Point mutations in a nanobody directed at a putative zinc ribbon domain-containing protein

The target is a putative zinc ribbon domain-containing protein.

Target sequence: MEEKYCQSCGMPMGKTDELYGTEKSGSKSKDYCLYCYESGQFTANVSMDEMIEICVPHMANADSGMTAEEARKMMQQFFPMLKRWQ

Starting nanobody, numbered sequentially along the chain: EVQLVESGGGLVQAGGSLRLSCAASGFTVSSYVMGWYRQAPGKQRVVVASIWGLGVTYYSNSVKGRFTISRDNAKNTVYLQMNSLKPEDTAVYYCAKLPIAPRPDPPEYRYYWGQGTQVTVSS

Folding the sequences together gives this model.
């Protein structure tokens, strides 16, 4: 019952394999979510900073009490630990 | 069903310490981004600290060096240790489950909030 994070965007993967992306063979990825990785390839050719900017609005919404700058700083500390950006 | 229940608030003198607890159910705290927020009277709710996968932490500038976020996975609980408290730390403190995703579509990636616990720091 191992729970993991997408190694591209940091999204929690849950307790099943339904959020995992796929390899070219169709088997589930070990590392990446279905939004980031499909058929053995990343769905977007972006830098780490560009991926962070994609994720920021989902954390820094109007009701959260977090600014985009705060969310960005938090992700800048976390994302370098993810396999895709090493 | 996601539930977050904060406790440990109270009245404390400036310079004192408090430890807040956030008991979570419906999910595993170690698998998600968890945070503490606070809302002072008449002000917007703002982030104080968060804890991410692998134990990476973030602190707002106003609490850095004084507050420590941690978690106990066996109890499915997140903590906020608050030291060197100041009157300006007076607020309702909320625990939250934070979304992190490259898209807004999945419902499981929205914010979830507790009811809050009052912290009052007297001068």
């Amino acid at each position: 019952m191992e729970e993991k994070y997408c190694q591209s965007c940091g999204m929690p993967m849950g307790k099943t394999d339904e959020l995992y992306g796929t390899e070219k063979s169709g088997s589930k990825s070990k590392d990446y979510c279905l939004y980031c990785y499909e058929s053995g390839q990343f769905t977007a050719n972006v830098s780490m900073d560009e991926m962070i900017e994609i994720c920021v609005p989902h954390m820094a919404n109007a009701d959260s009490g977090m600014t985009a700058e705060e969310a960005r700083k938090m992700m800048q500390q976390f994302f370098p630990m993810l396999k895709r950006w090493q | 069903e996601v539930q977050l229940v904060e406790s440990g608030g109270g009245l404390v003198q400036a310079g004192g310490s408090l430890r807040l607890s956030c008991a979570a159910s419906g999910f595993t705290v170690s698998s998600y981004v968890m945070g503490w927020y606070r809302q002072a009277p008449g002000k917007q709710r703002v982030v104080v600290a968060s804890i991410w996968g692998l134990g990476v932490t973030y602190y707002s500038n106003s609490v850095k060096g004084r507050f420590t976020i941690s978690r106990d996975n066996a109890k499915n609980t997140v903590y906020l240790q608050m030291n060197s408290l100041k009157p300006e730390d007076t607020a309702v403190y909320y625990c939250a489950k934070l979304p992190i995703a490259p898209r807004p579509d999945p419902p499981e990636y929205r914010y979830y909030w507790g009811q809050g616990t009052q912290v009052t720091v007297s001068s």

All structures and changes in binding described here are computational predictions rather than laboratory measurements.

1. The mutation L98I alters a CDR3 leucine that rests against the target's Met59. Should the binder carry it, predicted affinity rises sharply over that of the starting design. Ile98 keeps Met59 and also reaches the target's Met66, although binder Tyr37 and Tyr111 no longer pack against target Ser64 and Met59, respectively. Branching nearer the backbone probably fits this methionine surface better. The variant becomes the template, the best design so far, on which further mutations are made.

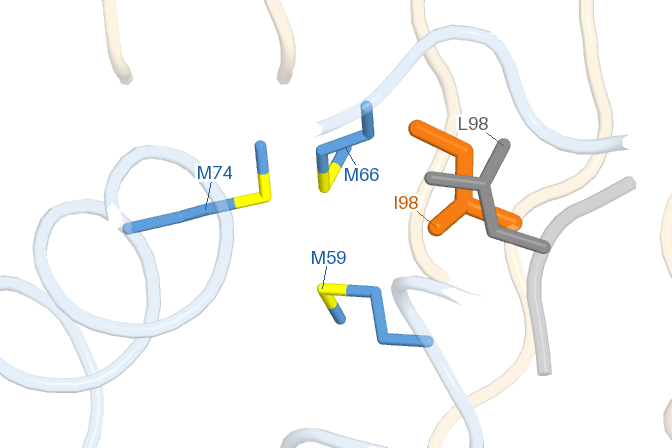
L98I beside target Met59, Met66 and Met74, with the old side chain in gray, the new one in orange and target residues in blue. Only one of the repeated predictions is pictured each time, with dashes for its possible hydrogen bonds; the text follows the consensus of the predictions, so the two can differ.

2. G53P replaces a CDR2 glycine that only grazes the target's Tyr5 and Phe78. In short, predicted binding is much better. Pro53 lies against both aromatic rings, and binder Tyr58 gains a hydrogen bond to target Glu70. Proline plausibly fills a nonpolar gap while stiffening the loop. The template now carries L98I/G53P.

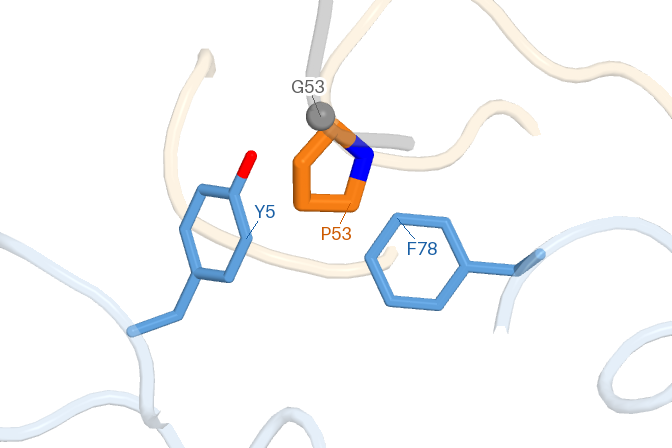
G53P with target Tyr5 and Phe78.

3. E108I removes the charge from a CDR3 residue that just brushes the target's Leu19. Benchmarked against the template, the variant ranks about equally for predicted binding. Ile108 makes a fuller hydrophobic contact with Leu19, which appears to be worth little, and the mutation is not kept.

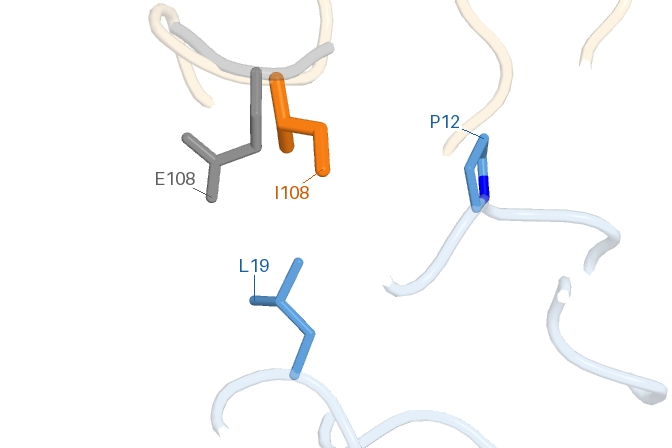
E108I with target Pro12 and Leu19.

4. I100A shortens a CDR3 side chain lodged among the target's Gly10, Met59, Met75 and Phe79. Its main effect is to weaken the modelled interaction greatly. Ala100 only skims target Gly10, Met11, Pro12 and Met59, and the hydrogen bond from binder Tyr58 to target Glu70 disappears. A methyl group probably leaves this hydrophobic pocket underfilled, and Ile100 stays.

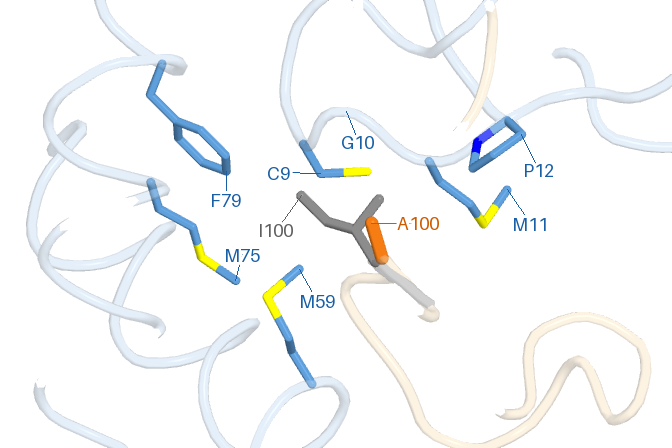
I100A among target residues including Gly10, Met59, Met75 and Phe79.

5. E108F returns to the glutamate at the edge of the target's Leu19, this time with an aromatic ring. In the prediction, it renders the binder about as sticky as before. Phe108 settles against Leu19 much as isoleucine does, suggesting that nonpolar contact here brings little whatever its shape. The template is unchanged.

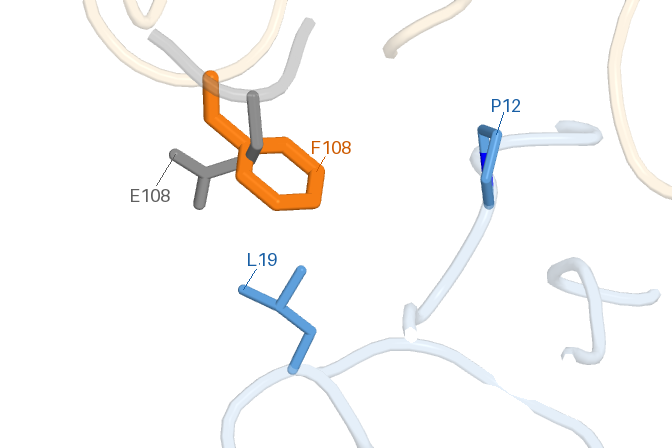
E108F with target Pro12 and Leu19.

6. V33F enlarges a CDR1 residue that has no consistent contact with the target. The variant's predicted affinity, set against that of the template, comes out far behind. Phe33 reaches the target's Met59 and Phe78, so the contacts alone do not explain the loss. The ring may crowd a surface already occupied by binder Trp52 and its neighbours. Val33 is retained.

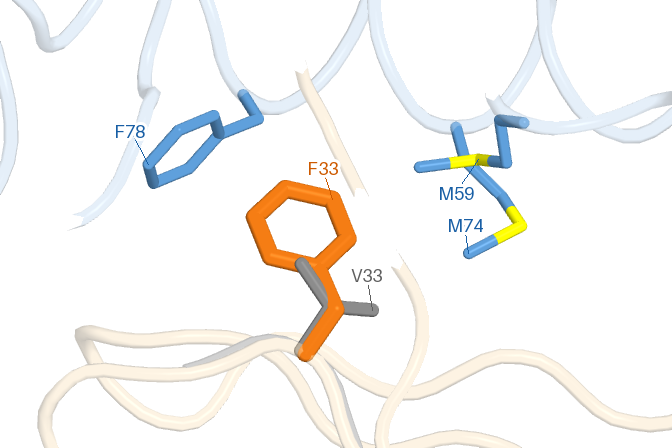
V33F with target Met59, Met74 and Phe78.

7. P53Y exchanges the CDR2 proline that lies against the target's Tyr5 and Phe78. Should the binder carry tyrosine here, its expected affinity holds roughly steady. Tyr53 keeps both partners and adds packing and a hydrogen bond to the backbone of target Gly10. Binder Arg45, Val56 and Thr57 gain contacts with target Asp63, Phe78 and Gln77, respectively, while binder Thr28, Ser31 and Tyr32 lose contacts with target Glu3. These shifts may offset one another, and Pro53 remains.

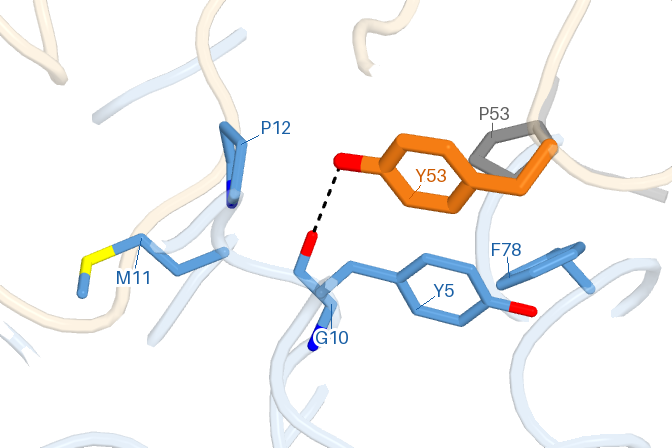
P53Y with target residues including Tyr5, Gly10 and Phe78.

8. R103S trims a CDR3 arginine that leans on the target's Tyr35. In a word, the predicted effect is neutral. Ser103 still meets the same ring, which suggests that the contact needs neither the length nor the positive charge of arginine. The mutation is not carried forward.

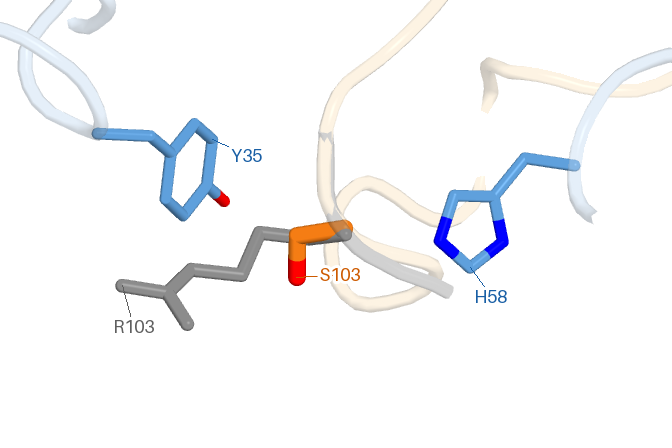
R103S with target Tyr35 and His58.

9. W52F reduces the CDR2 aromatic residue that sits among the target's Met59, Met74, Met75 and Phe78. Compared with the template, the variant ranks about level for computed binding. Phe52 gives up Met75 but holds the others. Binder Val56 and Ile100 pick up target Phe78, and Ile100 loses target Phe79. A smaller ring seems sufficient when its neighbours adjust, but the template keeps Trp52.

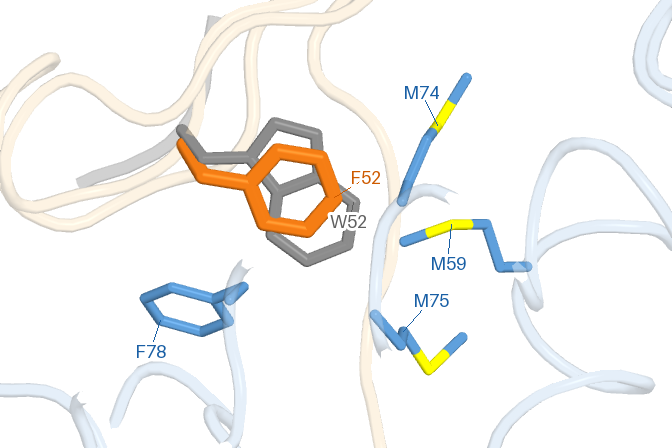
W52F with target Met59, Met74, Met75 and Phe78.

10. Y109E puts an acid in place of a CDR3 tyrosine that covers the target's Met11, Pro12 and Leu19 and hydrogen-bonds to the Pro12 backbone. The change leaves the predicted strength of the interaction essentially alone. Glu109 retains packing with Pro12 and forms a backbone hydrogen bond to target His58, which now meets binder Pro99 instead of Pro104. This rearrangement may compensate for the missing ring. Tyr109 stays.

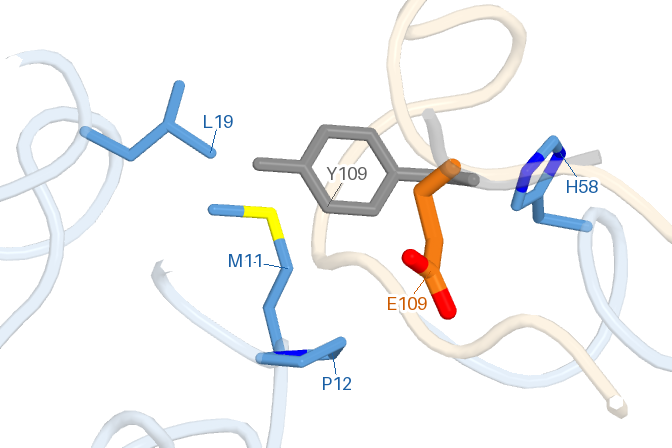
Y109E with target Met11, Pro12, Leu19 and His58.

11. P99V replaces a CDR3 proline in only glancing contact with the target's His58 and Met59. As modelled, it renders the binder far less sticky. Val99 meets target Pro12, while binder Ile98 loses target Met66 and binder Ile100 trades target Gly10 for Phe78. In the framework, Val47 loses its backbone hydrogen bond with target Gly65, although Tyr37 gains contacts with target Ser64. Proline probably holds the loop in a shape that positions both flanking isoleucines, and it is retained.

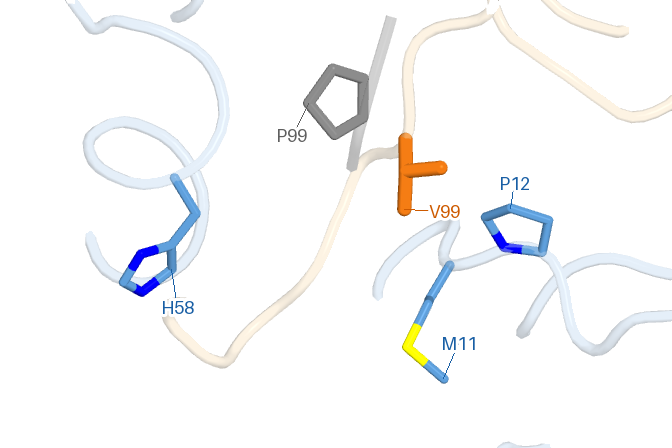
P99V with target Met11, Pro12 and His58.

12. G26S adds a small polar side chain to a CDR1 position that scarcely reaches the target's Lys15. Set against the template, the variant's computed affinity comes out about even. Ser26 makes a backbone hydrogen bond to Lys15, and binder Glu108 closes on target Leu19. A peripheral hydrogen bond probably gains little in competition with water. The mutation is set aside.

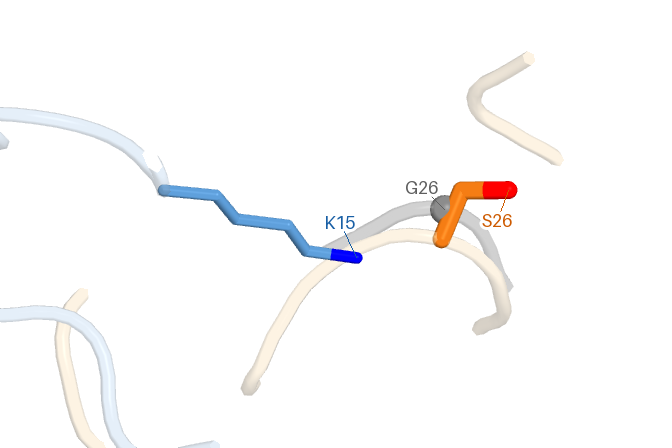
G26S with target Lys15.

13. Y109F removes the hydroxyl from the tyrosine that spans the target's Met11, Pro12 and Leu19 and bonds to the Pro12 backbone. Should the binder carry it, predicted affinity stays much the same. Phe109 keeps Met11 and Leu19 but loses both the packing and the bond with Pro12. As with Y109E, that bond appears dispensable. The template stands.

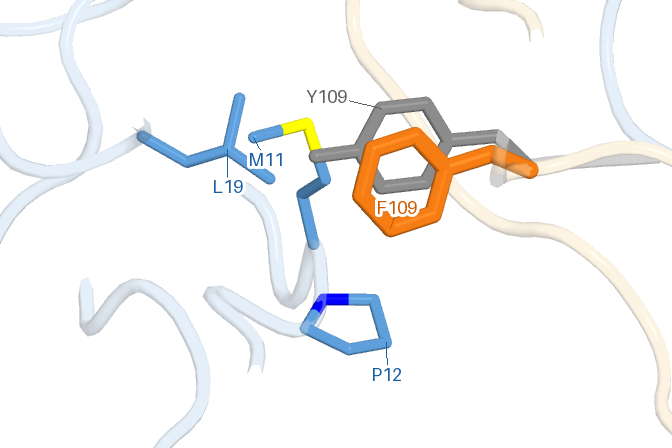
Y109F with target Met11, Pro12 and Leu19.

14. V56I lengthens a CDR2 side chain that touches the target's Gln77 and Met81. The predicted result is best summed up as neutral. Ile56 stays on Gln77 and exchanges Met81 for the target's Phe78, apparently swapping one nonpolar contact for another of similar value. Val56 is kept.

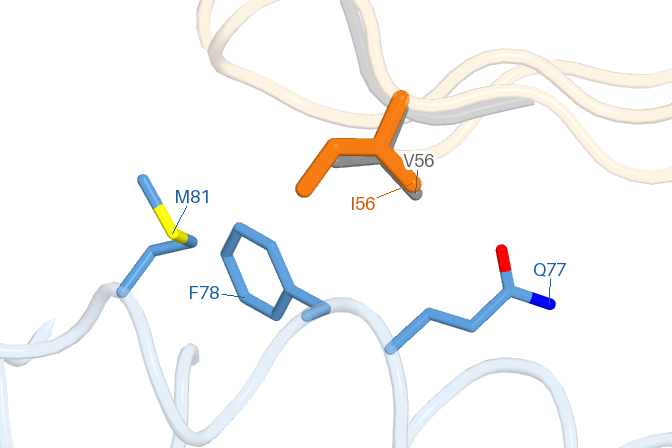
V56I with target Gln77, Phe78 and Met81.

15. R103E reverses the charge of the CDR3 residue lying against the target's Tyr35. Benchmarked against the template, the variant ranks about the same for expected binding. Glu103 maintains that contact. Since arginine, serine and glutamate fare alike, charge seems unimportant here, and the template is left as it is.

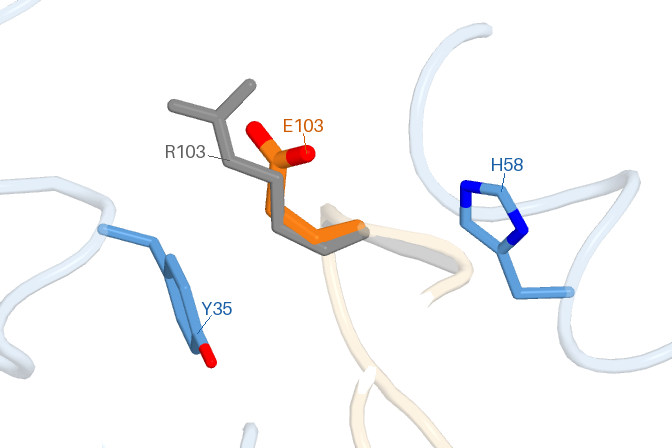
R103E with target Tyr35 and His58.

16. L54F introduces a ring at a CDR2 leucine that rests on the target's Met81. The substitution weakens the predicted interaction. Phe54 reaches target Tyr5 and Phe78 as well as Met81, but binder Val56 loses its own contact with Met81. The larger side chain may disturb the fit of the surrounding loop, and Leu54 remains.

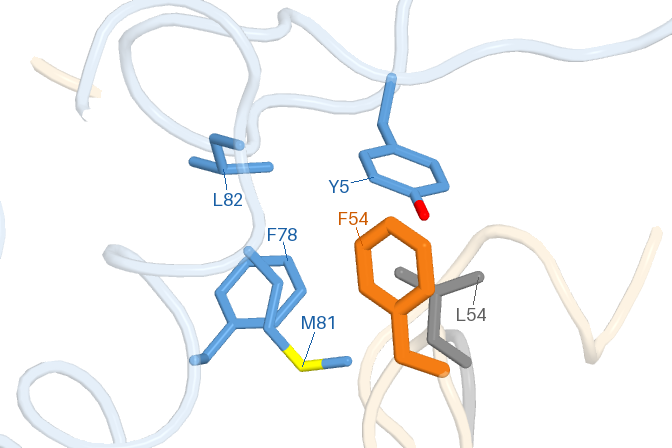
L54F with target Tyr5, Phe78, Met81 and Leu82.

17. Y58H changes a CDR2 tyrosine that lies against the target's Glu70 and Met74 and hydrogen-bonds to Glu70. In the prediction, it makes the binder neither appreciably more nor less sticky. The histidine keeps only Met74, which binder Val56 now also touches, while binder Tyr109 loses its packing with target Pro12. The bond to Glu70 therefore seems unlikely to account for the large effects in trials 2 and 4. The mutation is not adopted.

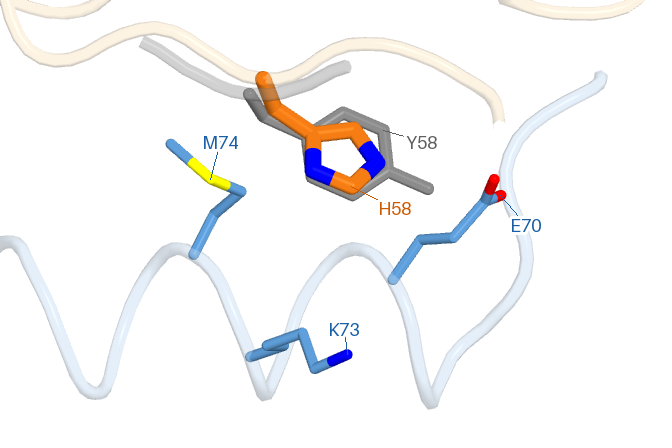
Y58H with target Glu70, Lys73 and Met74.

18. Y32S shrinks a CDR1 tyrosine that hydrogen-bonds to the target's Glu3 and sits against both Glu3 and Pro12. The variant's predicted affinity comes out roughly even with that of the template. Ser32 retains only a faint contact with Pro12, so the ring and its hydrogen bond appear to contribute little. The template keeps Tyr32.

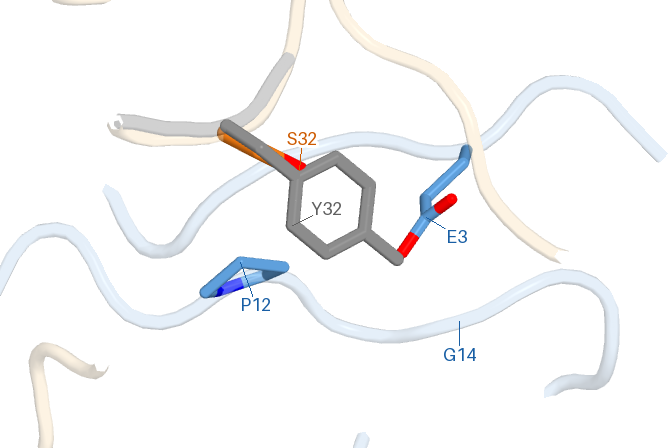
Y32S with target Glu3, Pro12 and Gly14.

The best design overall is L98I/G53P, which is predicted to bind far better than the starting nanobody and whose interface is modelled with confidence.

Final sequence: EVQLVESGGGLVQAGGSLRLSCAASGFTVSSYVMGWYRQAPGKQRVVVASIWPLGVTYYSNSVKGRFTISRDNAKNTVYLQMNSLKPEDTAVYYCAKIPIAPRPDPPEYRYYWGQGTQVTVSS

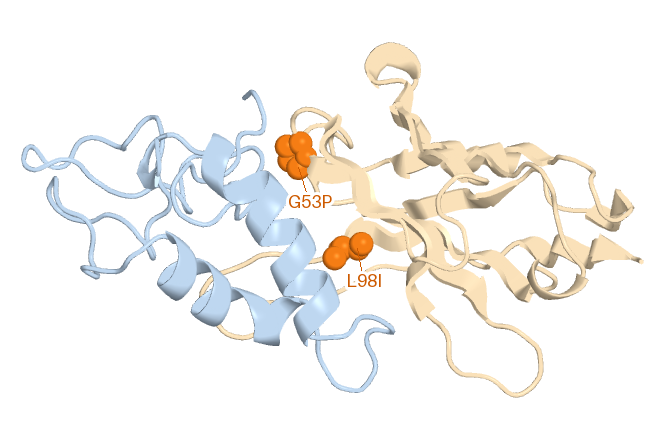
The final complex, with the target in pale blue, the binder in pale orange and the side chains changed by L98I/G53P as orange spheres.

The predictions favor a binder that fits compact nonpolar side chains closely against this target's methionines and aromatic rings. In CDR3, that means isoleucine rather than leucine at position 98, against target Met59 and Met66, and a hydrophobic residue as substantial as Ile100 among target Gly10, Met59, Met75 and Phe79. Between them, Pro99 is favored, probably for the shape it gives the loop. In CDR2, position 53 needs a side chain that reaches target Tyr5 and Phe78, with proline and tyrosine serving about equally, and position 52 accepts either tryptophan or phenylalanine.

Binder positions 26, 32, 56, 58, 103, 108 and 109 tolerate the substitutions tried, each made singly, and gaining or losing a hydrogen bond or a charge there does little to predicted binding. The changes to avoid are shrinking Ile100 to alanine, exchanging Pro99 for valine and placing phenylalanine at position 33 or 54. Those rings touch more of the target yet lower the predicted affinity, which suggests that the fit of a side chain matters more here than the extent of its contacts.